Interviewer: A tryptophan stands out on one helix of this site, among small and oily side chains. The target is a Comamonadaceae [ribosomal protein bS18]-alanine N-acetyltransferase: MSAVLKTLEAQFEPLTAARIDEVVAIEQIAYAHPWARHHFADSLAAGYQAQLLTAGENLLGYFVAMRGVDEVHLLNITVAPVHQGQGWARVMLDALTLWSRAQGAQWLWLEVRISNYRAQQIYERYGYRRVGQRKNYYPAVQGKREDAIVMSLKL

Our starting minibinder, the first reference, is: MNEKHPLYEYFQKNKEKKQEYFLIIKAYIEKNVSDPKEAEKKIEELQKYVASDDDEFFEELAKE

Computed backbone of the complex, before any changes:
Amino acid sequence: MSAVLKTLEAQFEPLTAARIDEVVAIEQIAYAHPWARHHFADSLAAGYQAQLLTAGENLLGYFVAMRGVDEVHLLNITVAPVHQGQGWARVMLDALTLWSRAQGAQWLWLEVRISNYRAQQIYERYGYRRVGQRKNYYPAVQGKREDAIVMSLKL
Amino acid sequence: MNEKHPLYEYFQKNKEKKQEYFLIIKAYIEKNVSDPKEAEKKIEELQKYVASDDDEFFEELAKE
Repeated sequence: MSAVLKTLEAQFEPLTAARIDEVVAIEQIAYAHPWARHHFADSLAAGYQAQLLTAGENLLGYFVAMRGVDEVHLLNITVAPVHQGQGWARVMLDALTLWSRAQGAQWLWLEVRISNYRAQQIYERYGYRRVGQRKNYYPAVQGKREDAIVMSLKL
Repeated sequence: MNEKHPLYEYFQKNKEKKQEYFLIIKAYIEKNVSDPKEAEKKIEELQKYVASDDDEFFEELAKE
């Protein structure tokens, strides 16, 4: 049997409790205000759509989404920093979008920090539109808070 | 005369990468959409999208 890293085929697989520590390690290096371990555990307990994108032993990224009434809310989408710039965010966004349509959802929603201009650009280029702003939505330094931009995609 | 996005030529020259992209998402849909008729519809949508030279394949790689 050959383990062939050179012919890496990326695939989605469900996030399991056993894999949360891997995800937390990425989350901590990707964000100034990362999700804690319990946010991932609670997402699994709630039955949210939580997926890893992997290639062999490499964790390329992950996303967590919650289905509501006729809508889906993207709660977390992350490409591991060392794997960014290779189209993996687009793979995850396309997978989420098709899955959401198959669930009968009419809208995808997300929030993004007002200061996160890069993520806002990614979502806008993908087709999301800015639809609102939530003041003091996110934690920031020294107990301060930061606004979120609310964005949506019509399905 | 429309100028093609820089990545358009990359994907045209690398059909294998387009197919890999398709297979990743197809497998996800097959595993995660429980209604087989809906899964088949979304896979067909994806197949048409991948086959079309749609500019969405040629957008800049996303960074998060």

What are the outcomes based on?

Designer: Structures and outcomes alike are computed, not measured. Swapped residues are the binder's, and the partners they touch are the target's.

Interviewer: Take Tyr28 to Phe with Leu61 to Phe. Tyr28 sits among target Phe12, Gln51, Phe63, Ala95 and Trp99, hydrogen-bonding to Gln49. Leu61 has no steady partner.

Designer: This is a better predicted binder and becomes the reference. The pose shifts, Phe28 keeps the pocket, binder Asn32 takes over the Gln49 bond, and Phe61 reaches Leu93 and Ile122. Either ring could be responsible.

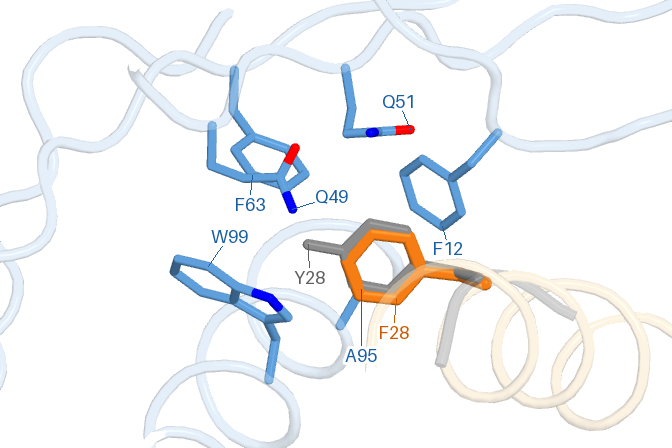
Tyr28 to Phe among Phe12, Gln49 and Trp99, with the old side chain gray, the new orange and the target blue. These views use one predicted model apiece and draw its polar contacts as dashes; the text goes by what most predictions agree on, which may be fewer bonds.

Interviewer: What about Glu20 to Ser and Glu64 to Tyr? Glu20 grazes Thr7, and Glu64 has a backbone hydrogen bond to Gln84.

Designer: Predicted binding is about level, so the reference stays. Ser20 meets Thr7 and Leu8, and Tyr64 meets Ala89, Arg90 and Ile122, but losses elsewhere may offset this.

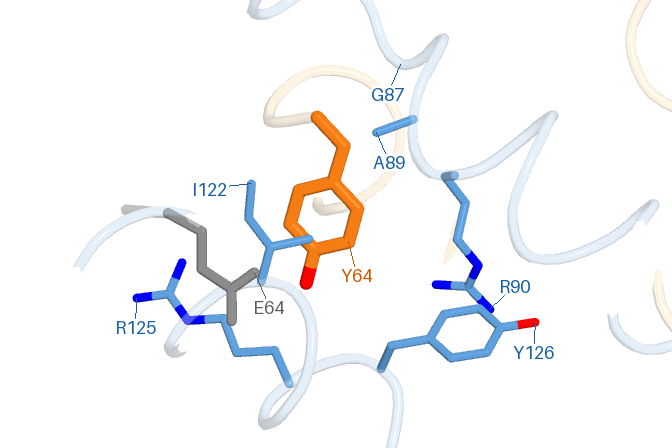
Glu64 to Tyr near Ala89, Arg90 and Ile122.

Interviewer: And Glu20 to Leu, with Glu38, which brushes Ala102, to Trp?

Designer: Little change is expected. Leu20 touches Leu8 and Trp38 covers Leu98, Arg101 and Ala102, but binder Lys42 loses Arg101, perhaps just trading contacts.

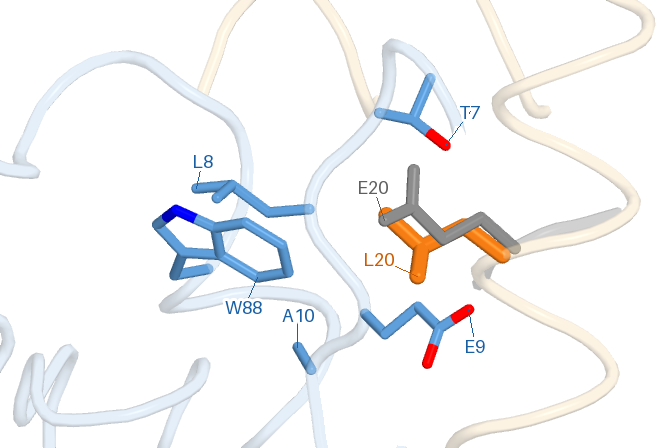
Glu20 to Leu near Thr7 and Leu8.

Interviewer: Leu46 to Glu and Tyr49 to Asn? Leu46 rests against Leu98, while binder Tyr49 skims Arg90 and Asp94.

Designer: That pair is expected to hurt badly. Glu46 still touches Leu98 but brings negative charge close to Asp94, a plausible cost. Asn49 has no lasting contact.

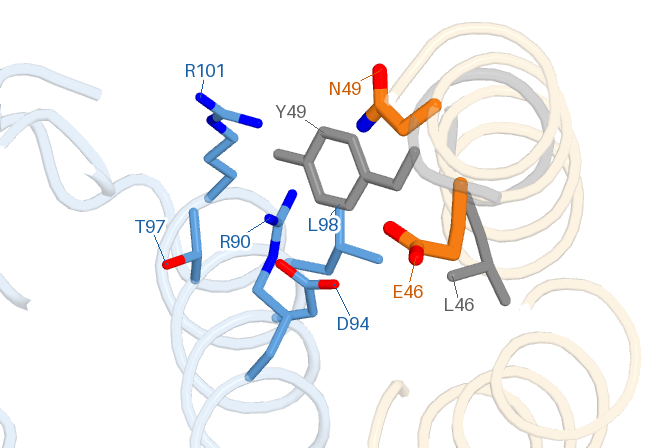
Leu46 to Glu and Tyr49 to Asn near Asp94 and Leu98.

Interviewer: Consider binder Tyr10 to Arg, Phe28 to Tyr and Lys42 to Tyr. Tyr10 is off the interface, Phe28 fills the pocket, and Lys42 lies along Leu98, Arg101 and Ala102.

Designer: They make a poorer predicted binder. Arg10 stays clear, both tyrosines keep the old partners, and Tyr28 bonds to Gln49. Binder Tyr21 loses Arg90 and Val91, which may matter, but no single swap can be blamed.

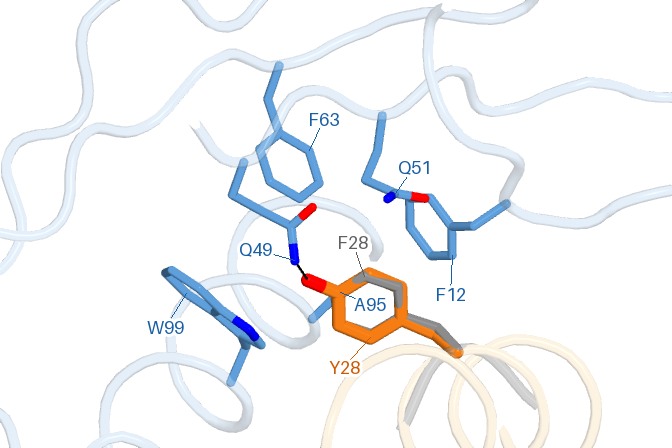
Phe28 to Tyr among Phe12, Gln49 and Trp99.

Interviewer: Glu38 to Asp, beside Ala102, and Glu60 to Ala? Glu60 forms a salt bridge with Arg125.

Designer: Together they are expected to hurt. Asp38 still brushes Ala102, while Ala60 lets go of the target. The missing charge pair may contribute.

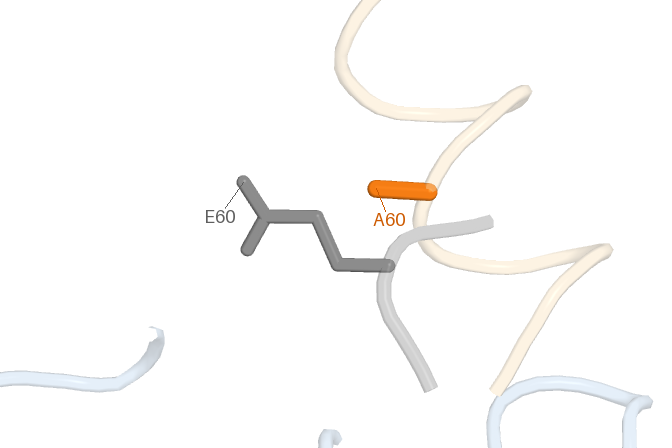
Glu60 to Ala, with no target residue near enough to draw.

Interviewer: How about the pocket's Phe28 to Tyr, Glu38 to Arg and Phe58 to Val? Glu38 is by Ala102, and Phe58 grazes Gln86 and Gly87.

Designer: The result is a far poorer predicted binder. Tyr28 bonds to Gln49, Arg38 bonds to the Ala102 backbone, and Val58 skims Runtime-adjacent Arg90. The pose moves and contacts with Trp88 and Leu98 are lost, possibly outweighing those bonds.

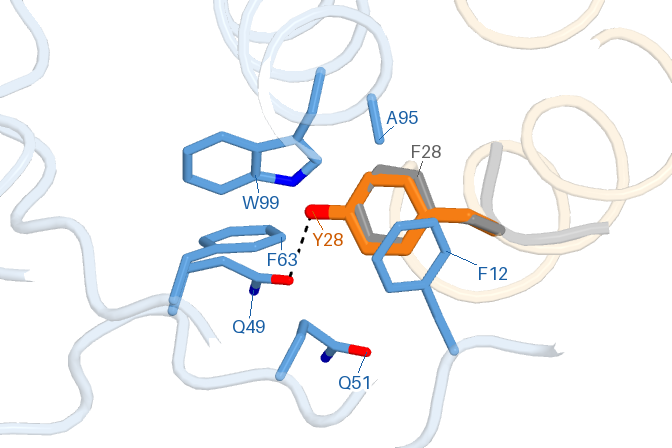
Phe28 to Tyr beside Gln49, Phe63 and Trp99.

Interviewer: Phe28 to Ser in the pocket, with Leu46 to Met against Leu98?

Designer: Expect that to hurt severely. The binder can't be placed reliably, so there are no contacts to read. Serine probably leaves the pocket mostly empty, though Met46 may contribute.

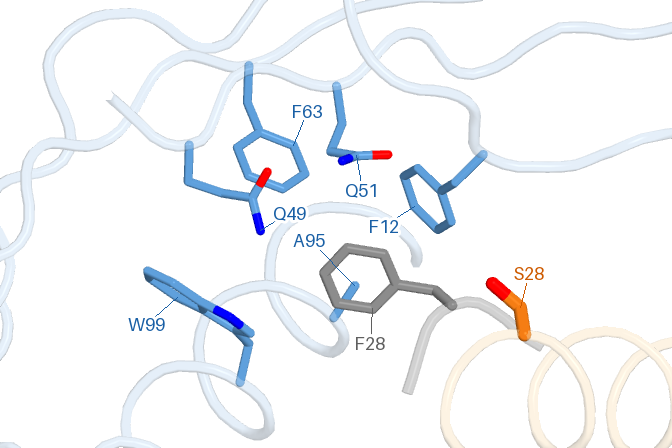
Phe28 to Ser among Phe12, Phe63 and Trp99, overlaid on the reference pose.

Interviewer: Ile29 to Ala, Lys31 to Met and Asn32 to Ala? Ile29 touches Leu98, Lys31 grazes Phe12, and Asn32 hydrogen-bonds to Gln49, Gln51 and, through backbone, Trp99.

Designer: It's a much poorer predicted binder, with an uncertain placement. Alanine can't make asparagine's side-chain bonds or match isoleucine's bulk, so both losses are suspects.

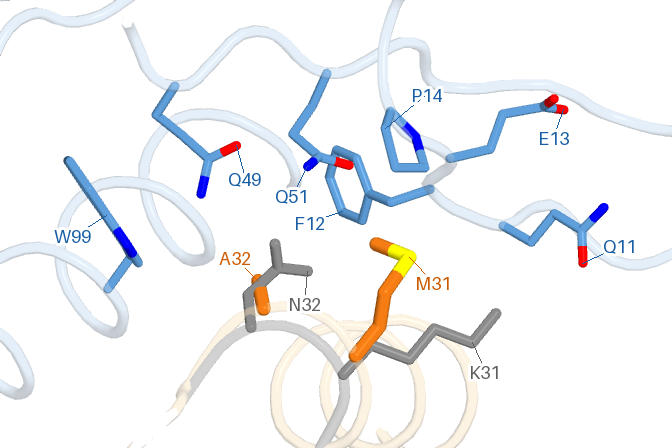
Asn32 to Ala and Lys31 to Met near Phe12, Gln49 and Gln51.

Interviewer: Glu60 to Lys and Phe61 to Leu? They currently engage Arg125 and the Leu93–Ile122 patch, respectively.

Designer: The prediction hardly moves. Lys60 has no steady partner, and Leu61 settles against Arg90. Apparently the Arg125 bridge isn't essential in this combination.

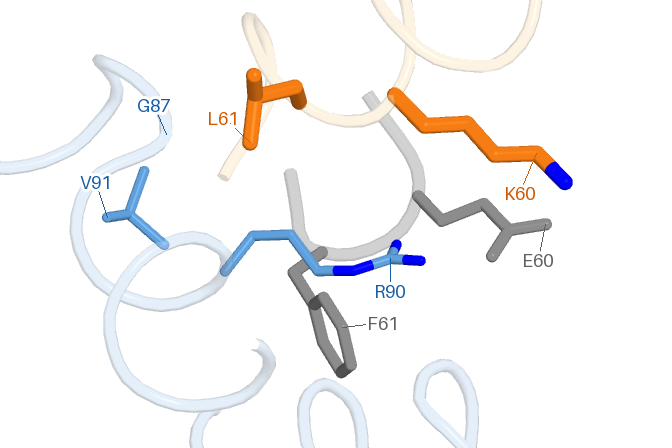
Phe61 to Leu and Glu60 to Lys near Gly87 and Arg90.

Interviewer: Then Phe28 to Leu in the pocket, and Glu60 to Arg opposite Arg125?

Designer: Those are expected to hurt greatly, and no trustworthy pose emerges. Since a positive charge at 60 can be tolerated, I suspect leucine is a poor substitute for the flat ring.

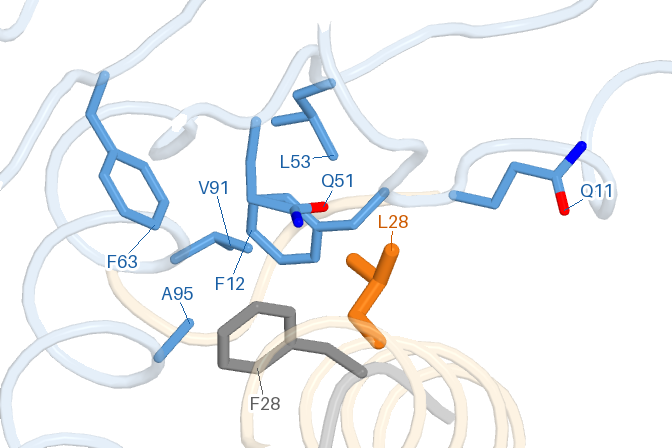
Phe28 to Leu near Phe12 and Phe63, overlaid on the reference pose.

Interviewer: Tyr21 to Trp, with Glu60 to Lys at the Arg125 bridge? Tyr21 touches Arg90 and Val91 and hydrogen-bonds to Asp94.

Designer: That gives a poorer predicted binder. Trp21 keeps only Val91, and Lys60 merely skims Arg125. Losing the hydroxyl's bond to Asp94 may be part of the cost.

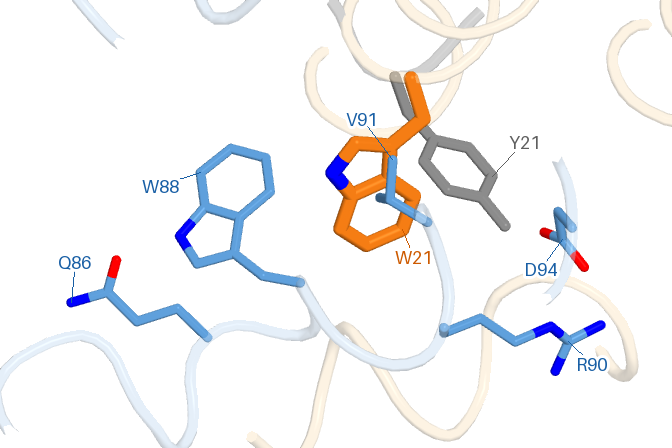
Tyr21 to Trp near Arg90, Val91 and Asp94.

Interviewer: Phe28 to Trp, Glu38 to Thr and Ala62 to Lys? Phe28 is in its pocket, Glu38 brushes Ala102, and Ala62 brushes Gln84 and Gly85.

Designer: This design is a far poorer predicted binder, without a dependable pose. Tryptophan may be too large for the pocket, although it isn't tested alone.

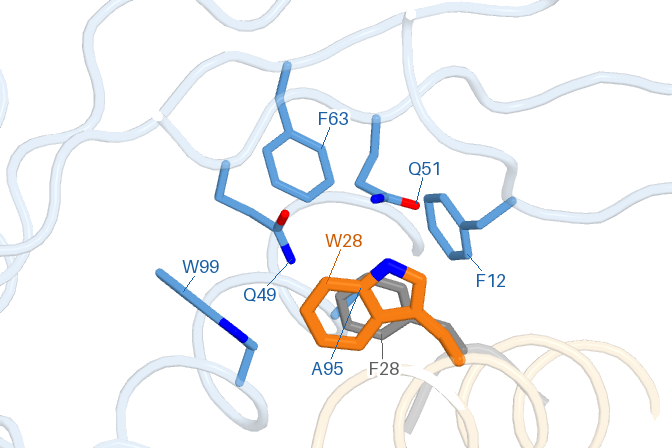
Phe28 to Trp among Phe12, Phe63 and Trp99.

Interviewer: Phe57 to His and Phe58 to Leu? Phe57 leans on Arg90, and Phe58 grazes Gln86 and Gly87.

Designer: They are expected neither to help nor to hurt. The pose shifts, His57 only skims Arg90, and Leu58 drifts clear, suggesting these rings add little to the interface.

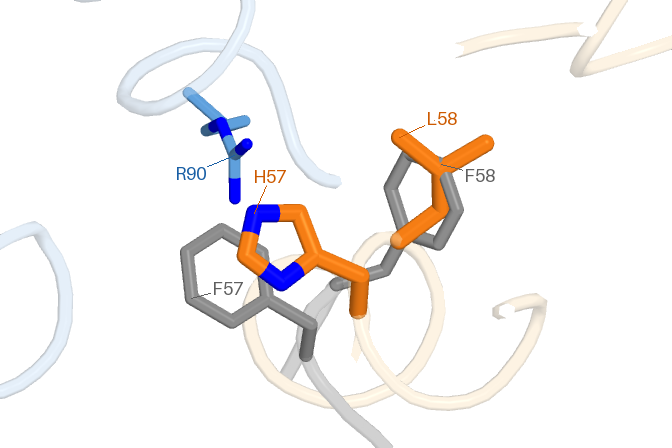
Phe58 to Leu and Phe57 to His near Arg90.

Interviewer: Phe61 to Leu with Glu64 to Tyr? Phe61 covers Leu93 and Ile122, and Glu64 has its backbone bond to Gln84.

Designer: The pair is expected to help, and this is the new reference. Leu61 lies against Gly87 and Arg90. Tyr64 nestles among Gly87, Ala89, Arg90, Leu93, Ile122 and Tyr126, hydrogen-bonding to the Tyr126 backbone. Each swap appeared earlier in a design that came out level, so perhaps the smaller leucine frees this patch for tyrosine.

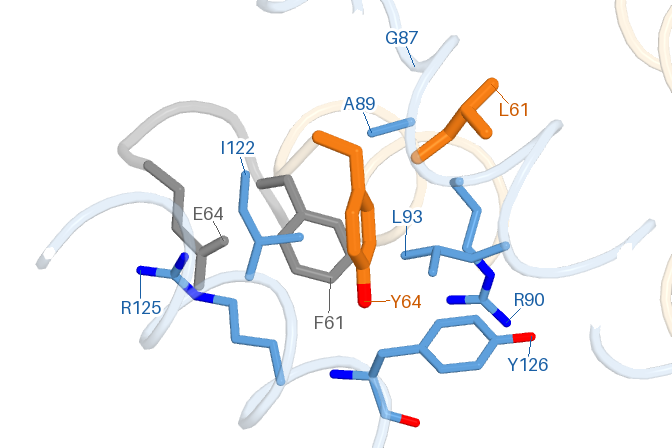
Glu64 to Tyr and Phe61 to Leu near Leu93, Ile122 and Tyr126.

Interviewer: Glu20 to Asp and Lys42 to Tyr? Glu20 now skims Leu8, Glu9, Ala10 and Trp88, while Lys42 spans Leu98, Arg101 and Ala102.

Designer: We get a poorer predicted binder. Asp20 grazes only Leu8, Tyr42 keeps the same partners, and binder Glu60 trades a bridge to Arg90 for one to Arg125. These contacts don't explain the drop.

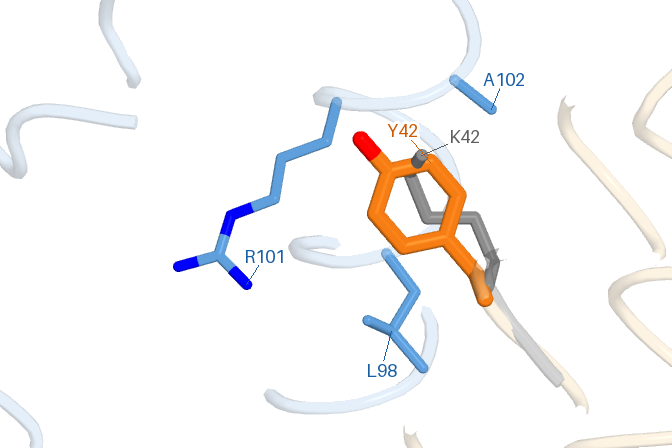
Lys42 to Tyr beside Leu98, Arg101 and Ala102.

Interviewer: Ile24 to Leu, against Ala10 and Phe12, with Phe28 to Tyr in the pocket?

Designer: They are expected to hurt substantially, leaving the placement in doubt. Every return to Tyr28 has fared worse, so the pocket may disfavor the hydroxyl, but leucine's different branching could also matter.

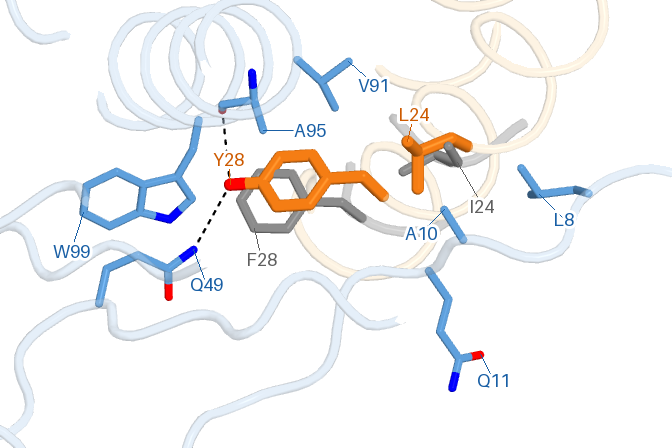
Phe28 to Tyr and Ile24 to Leu near Ala10, Ala95 and Trp99.

Interviewer: Glu20 to Ser, Ala27 to Gly and Tyr49 to Ile? Glu20 skims the stretch around Glu9, Ala27 has no steady partner, and Tyr49 brushes Arg90 and Asp94.

Designer: This makes a better predicted binder, and the reference takes all three. None holds a steady target contact, but binder Glu60 and Tyr64 both gain Arg125. The benefit may be indirect, and I can't assign it to one swap.

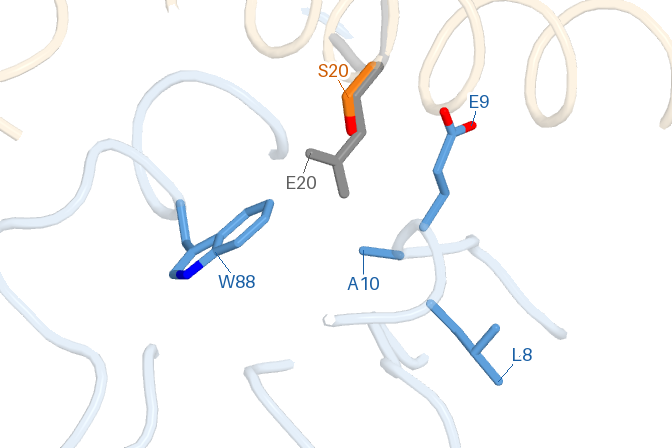
Glu20 to Ser near Leu8, Glu9 and Trp88.

Interviewer: Ile24 to Pro, Val33 to Met and Leu61 to Trp? Ile24 touches Ala10, Phe12 and Trp88, Val33 touches Ala102, and Leu61 touches Gly87 and Arg90.

Designer: A much poorer predicted binder results. Pro24 exchanges Trp88 for Gln11, Met33 keeps Ala102, and Trp61 keeps only Arg90. The pose shifts, and binder Glu45 loses its Arg101 salt bridge. Proline probably distorts the first helix, though the other swaps may share the blame.

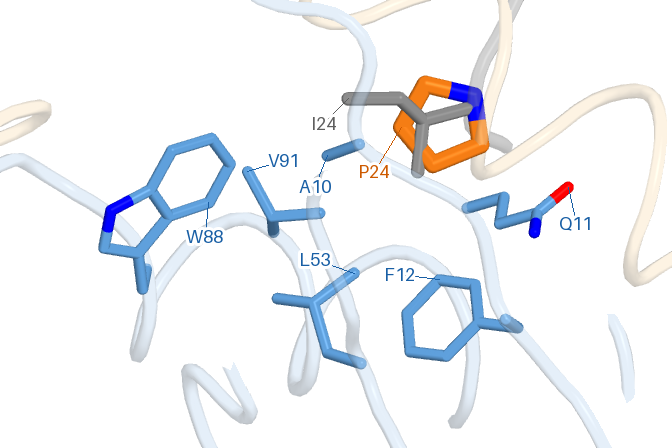
Ile24 to Pro near Ala10, Phe12 and Trp88.

Interviewer: Which design comes out best overall?

Designer: The one carrying Ser20, Gly27, Phe28, Ile49 and Tyr64, with Leu61 restored. It is a far better predicted binder than the start, with a confidently modelled interface: MNEKHPLYEYFQKNKEKKQSYFLIIKGFIEKNVSDPKEAEKKIEELQKIVASDDDEFFEELAKY

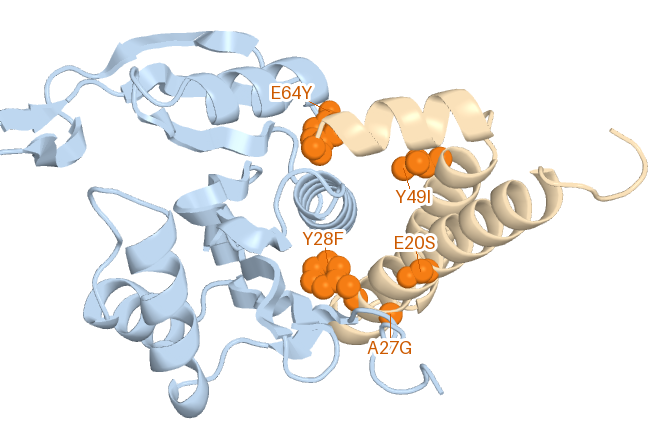
The final complex, target pale blue and binder pale orange, with changed side chains as orange spheres.

Interviewer: So what does this target want?

Designer: The predictions favor phenylalanine at binder position 28, in the pocket lined by target Phe12, Phe63 and Trp99. Around it, they favor oily Ile24, Ile25, Ile29 and Leu46, with Asn32 bonding to target Gln49 and Gln51, and Tyr21 to Asp94. Binder Lys42 and Glu45 cover Leu98 and Arg101. At the tail, they favor Tyr64 against Leu93, Ile122 and Tyr126, with modest Leu61 beside it and Glu60 facing Arg125.

Because the swaps come in groups, the warnings are inferences. The predictions disfavor other side chains at 28, proline in the first helix, stripping down Ile29 and Asn32, tyrosine at 42, and negative charge at 46 near target Asp94.